Designing a minibinder against UPF0179 protein DRO19_01110

A phenylalanine on a beta strand, with a tyrosine, small aliphatic side chains and charged residues nearby, marks this site on UPF0179 protein DRO19_01110 from a Candidatus Bathyarchaeota archaeon. Nobody has measured binding here: all structures and outcomes are computed predictions.

Target sequence: MSRDSKSRIITLVGVKQARKGLEFLHEKPSEKCENCEYYKVCIGNLETGRVYRIIKLRDKVFPCPVHKDGVRVVEVVESEISAAINQKMALEGAVITFHLEECENASCKYRSLCFPIGLYEGDRCEIVKVEEKIECEKGLRLVAVKLKRIVAS

Starting binder, 84 residues: QKIKNMTKKQRILEIKGNIAIMEILAAEDMPNKKLFKNYKEQFELAEQGKIKEIIKFFEKIRKNVKGDDKEAFDKYLKFLKKFQ

That phenylalanine is target F62. The binder's first two helices lie against it and its surroundings, while helix 4 reaches target R8 and R58. Each design is made from, and compared with, the working design: the best so far, initially the starting binder.

1. Binder I21, in helix 1, rests against target K40 and V41. What does I21T do? Result: The edit is expected to reduce affinity and is dropped. No reliable pose emerges, so the new contacts are unknown. Threonine is branched like isoleucine but smaller and more polar, probably a poor match for a valine and the hydrocarbon stem of a lysine.

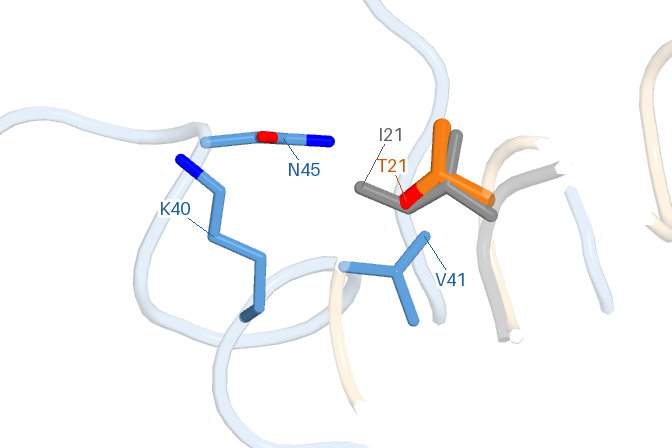
Binder edit I21T, with the old side chain in gray, the new one in orange and target K40, V41 and N45 in blue. Dashes in these pictures mark polar contacts in a single prediction; the discussion ignores those that don't recur across predictions.

2. Binder I24, a turn further along helix 1, lies against target F62 and V73. How does I24Y fare? Result: Tyrosine is expected to reduce affinity, so isoleucine stays. The binder can no longer be placed with confidence. A long ring ending in a hydroxyl may not fit the nonpolar space that isoleucine occupies.

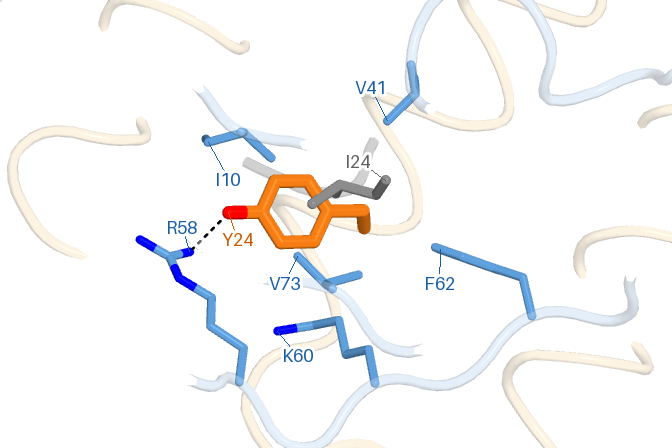
Binder edit I24Y among target I10, V41, R58, K60, F62 and V73.

3. In helix 2, binder Y39 contacts the rings of target Y38 and F62. What follows from Y39R? Result: Predicted affinity is about the same, and the working design keeps tyrosine. Arginine hydrogen-bonds to target Y38 and still leans on F62. Its long stem and polar tip seem to make an even trade for the ring.

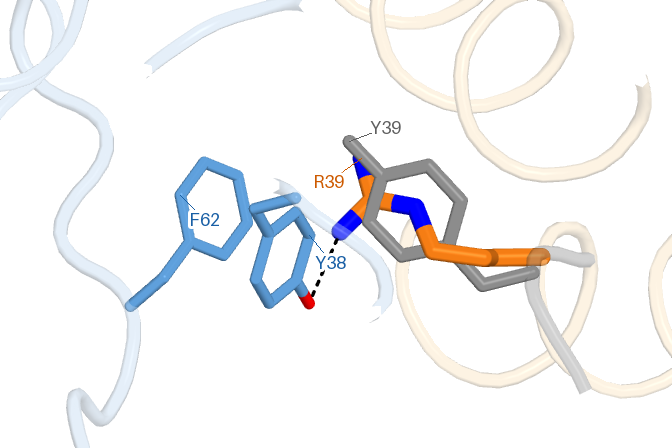
Binder edit Y39R beside target Y38 and F62.

4. Binder F36, also in helix 2, meets target F62. Does F36L make a difference? Result: Affinity is expected to stay much as it is, and the edit is not adopted. Leucine still reaches target F62, although elsewhere binder E14 stops packing against target K40. A sizeable aliphatic side chain can apparently stand in for the ring.

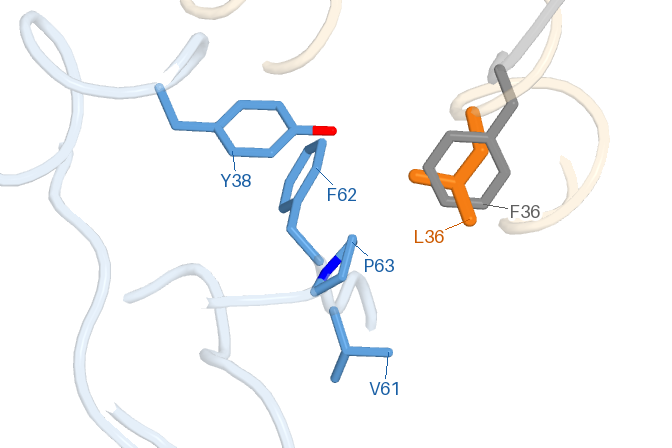
Binder edit F36L with target Y38, V61, F62 and P63.

5. Binder E14, in helix 1, lies along target K40 and forms a salt bridge with it. What is the effect of E14L? Result: This design is expected to reduce affinity and is set aside. Its pose is too uncertain to read contacts from. Leucine cannot pair with the lysine's positive charge, which is a plausible cause.

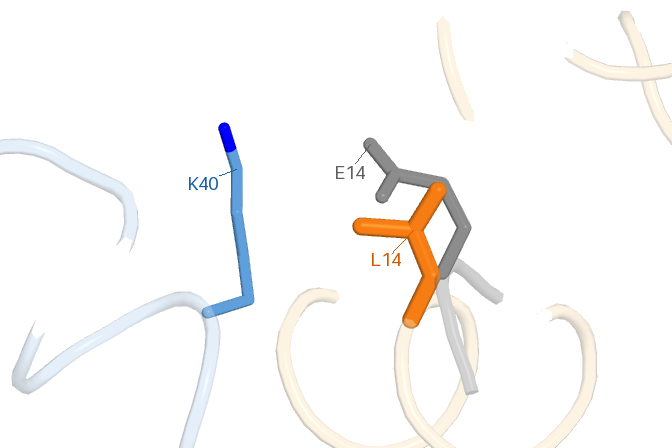
Binder edit E14L next to target K40.

6. Binder A20, in helix 1, only grazes target Y38. What happens with A20Y? Result: Reduced affinity is expected, and alanine remains. The prediction settles on no dependable arrangement of the two proteins. A likely explanation is that the helix passes too close to the target here to admit a large ring.

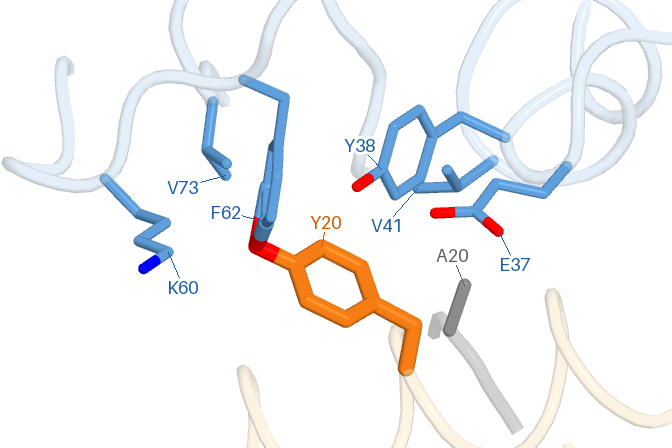
Binder edit A20Y amid target E37, Y38, V41, K60, F62 and V73.

7. Binder D29, in the loop between helices 1 and 2, has no lasting contact with the target. What does D29G bring? Result: The edit is expected to enhance affinity and enters the working design. Glycine has no steady partner either, but contacts shift around it. Binder L13, K16 and E28 now pack against target N35, E37 and R58, respectively. Binder M30 loses its backbone hydrogen bond to target K60, while binder L35 and Y39 draw away from target K60 and Y38. Glycine's flexibility may let the helices reseat, though the contacts alone do not explain the gain.

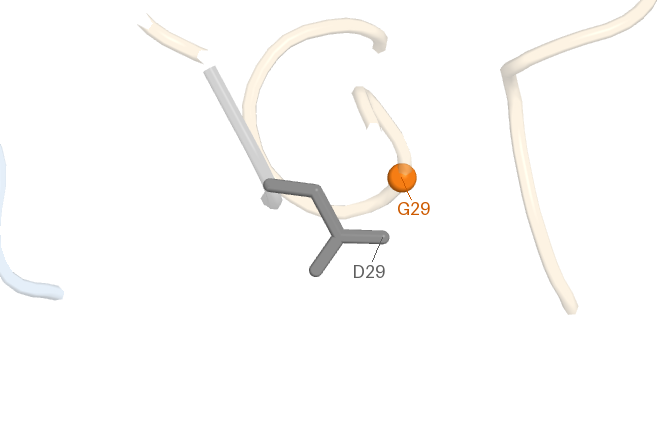
Binder edit D29G, with the old binder laid onto the new pose and no target residue near enough to draw.

8. In the same loop, binder E28 now rests on target R58. How does E28Q compare? Result: Glutamine is expected to reduce affinity and is not kept. It only brushes target K56 and R58, and a salt bridge between binder K33 and target D59 disappears. The two side chains are similar in size, so losing a negative charge beside basic target residues may be the cost.

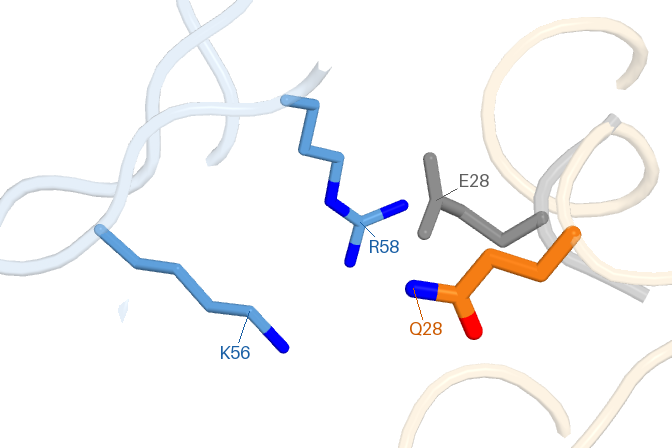
Binder edit E28Q near target K56 and R58.

9. Binder Y39, in helix 2, at this stage packs against target F62 alone. What comes of Y39L? Result: Enhanced affinity is expected, and Y39L joins D29G in the working design. Leucine settles against target Y38. Target K60 gains packing from binder A27 and hydrogen bonds from binder N32 and the M30 backbone. Binder E28 leaves target R58, and binder K33 loses its bridge to target D59. Since arginine made no difference earlier, a compact nonpolar side chain may be what lets the helix and nearby loop sit better.

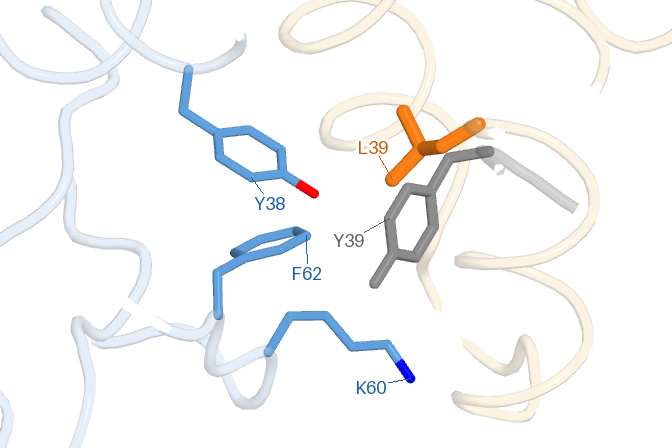
Binder edit Y39L with target Y38, K60 and F62.

10. Binder D69, in helix 4, forms salt bridges with target R8 and R58 but sits near the like charge of target E75. Which way does D69L go? Result: It is expected to reduce affinity, so aspartate is retained. Leucine scarcely reaches target R58, which now pairs with binder E28. The aspartate's attraction to the arginines probably outweighs its repulsion from the glutamate.

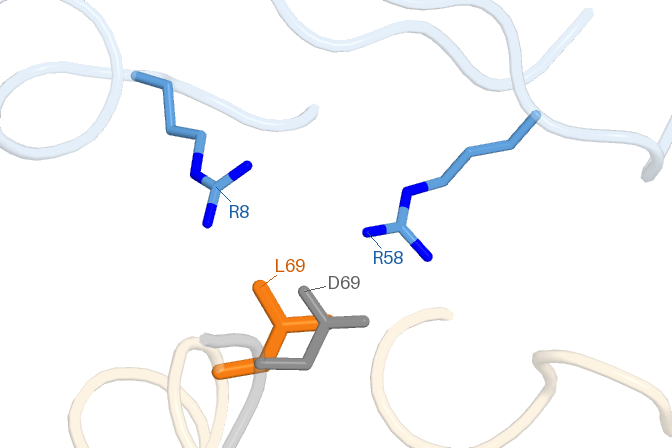
Binder edit D69L alongside target R8 and R58.

11. Binder L25, in helix 1, makes glancing contact with target I10 and R58. What does L25I change? Result: Expected affinity is essentially unchanged, and leucine stays. Isoleucine packs more fully against target I10, but swapping these similar nonpolar side chains seems to matter little.

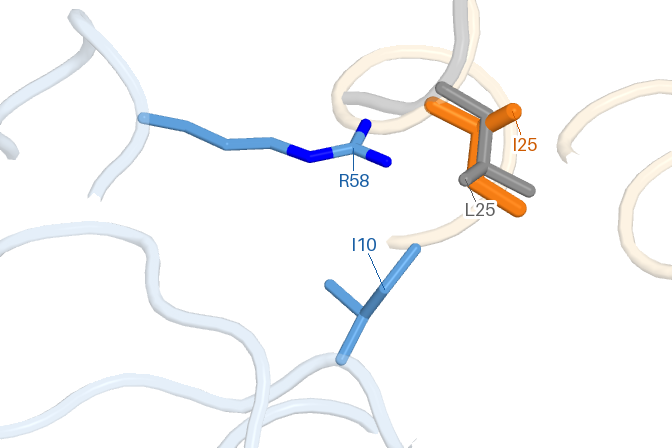
Binder edit L25I beside target I10 and R58.

12. Binder K16, in helix 1, packs against target E37 and forms a salt bridge with it, while binder L35, in helix 2, contacts target K60 and F62. What do K16R and L35F do together? Result: The pair is expected to enhance affinity, and both are carried forward. Arginine only skims target E37, and phenylalanine keeps leucine's partners. Binder A20 moves from target Y38 to V41, binder I21 gains target I10, and binder I24 leaves target V41. Binder A27 trades packing against target K60 for a backbone hydrogen bond to it. The ring may cover target K60 and F62 better, but neither edit is tried alone, so neither can take the credit.

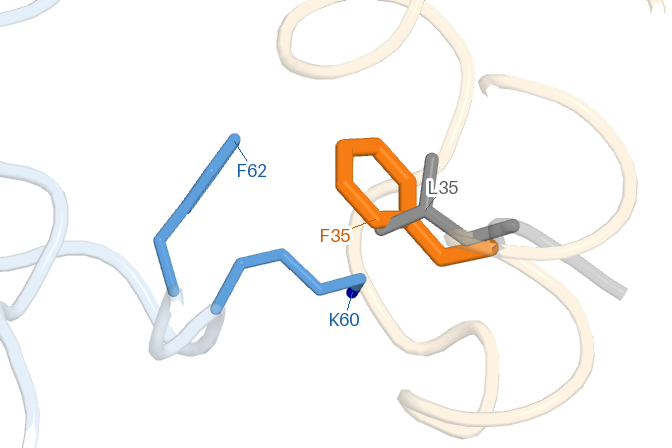
Binder edit L35F with target K60 and F62.

13. Binder F36, in helix 2, now spans target V61, F62 and P63. How does F36V turn out? Result: Valine is expected to reduce affinity sharply and is rejected. It holds no steady contact with the target, and binder I21 loses target I10. Given that leucine was tolerated in an earlier working design, this position probably needs reach more than aromaticity.

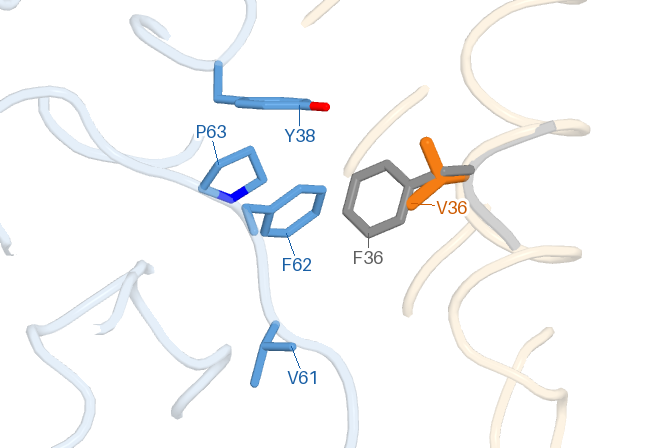
Binder edit F36V near target Y38, V61, F62 and P63.

14. Further along helix 2, binder F43 lies over target E37 and Y38. What is the outcome of F43S? Result: A large reduction in affinity is expected, and phenylalanine stays. Serine finds no lasting partner. Binder I21 parts from target I10, and binder A27 and G29 lose their backbone hydrogen bonds to target K60 and D59. Binder R16 gains a salt bridge to target E37, and binder D68 a backbone hydrogen bond to target R8, but these apparently cannot replace the ring's broad packing.

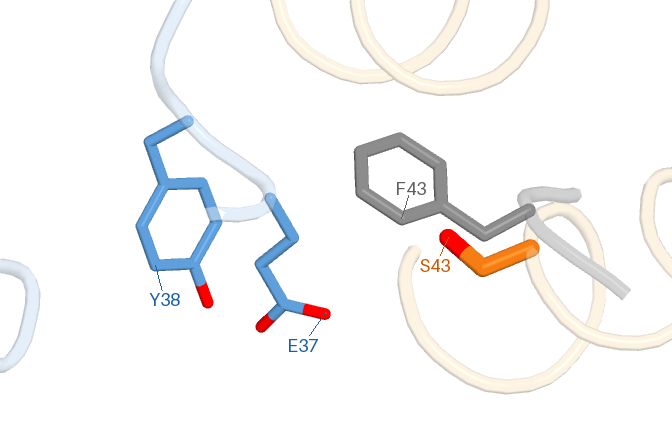
Binder edit F43S next to target E37 and Y38.

15. Binder F35, in helix 2, sits against target K60 and F62. What about F35W? Result: The edit is expected to reduce affinity greatly, leaving the working design as it is. Tryptophan touches the same target residues, while binder I21 loses target I10. These contacts hardly explain so large an effect; perhaps the wider ring nudges the binder out of its best fit.

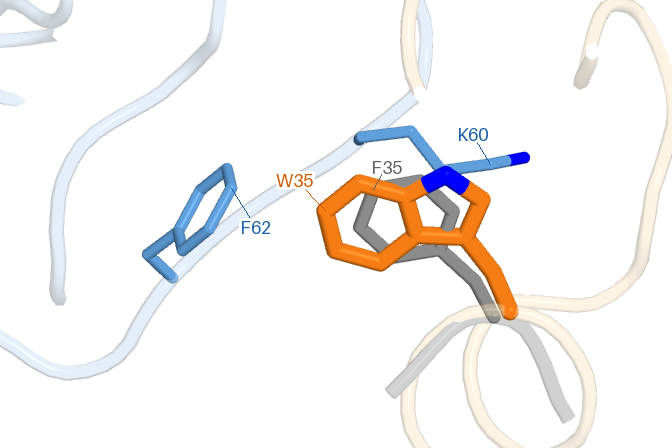
Binder edit F35W beside target K60 and F62.

16. Binder I24, in helix 1, now contacts target I10, F62 and V73, and binder N32, in helix 2, lightly touches target D59, K60 and V61. How do I24W and N32W fare together? Result: They are expected to reduce affinity steeply, and neither is kept. There is no trustworthy pose to inspect. Crowding at binder position 24 would agree with I24Y, but the effects of the two tryptophans cannot be separated.

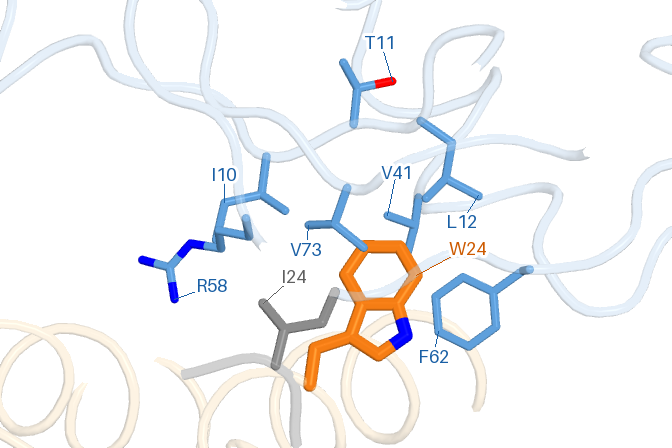
Binder edit I24W among target I10, T11, L12, V41, R58, F62 and V73.

The best overall is design 12, which carries K16R, D29G, L35F and Y39L. Together these edits are expected to enhance affinity greatly over the starting binder, and the interface is predicted with confidence.

Final binder: QKIKNMTKKQRILEIRGNIAIMEILAAEGMPNKKFFKNLKEQFELAEQGKIKEIIKFFEKIRKNVKGDDKEAFDKYLKFLKKFQ

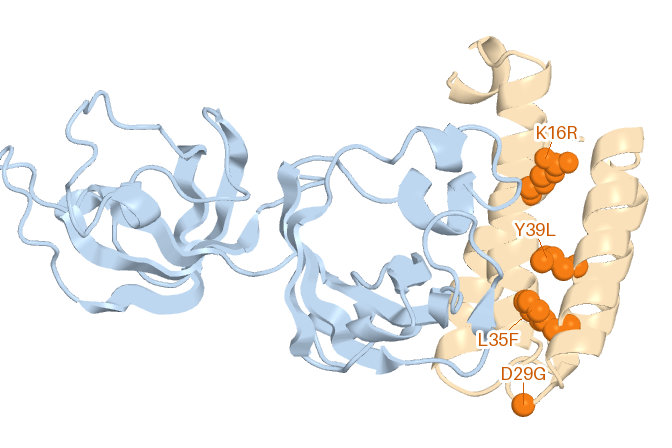
The whole final complex, with the target pale blue, the binder pale orange and the side chains that differ from the start as orange spheres.

The predictions favor a closely fitted nonpolar face over target F62, Y38, V41, I10 and V73. On binder helix 1, that means a small A20 and aliphatic I21 and I24. On helix 2, it means phenylalanine at 35 (favored in combination with R16), phenylalanine or leucine at 36, a compact leucine at 39 and phenylalanine at 43. Around this face, they favor acidic binder residues at 14, facing target K40, and at 28 and 69, near target R58. They also favor glycine at 29, in a loop whose backbone hydrogen-bonds to target D59 and K60. In the binder, they argue against large rings at 20 and 24, tryptophan at 35, shorter or polar replacements such as T21, V36 and S43, and removing the charge from those acidic positions.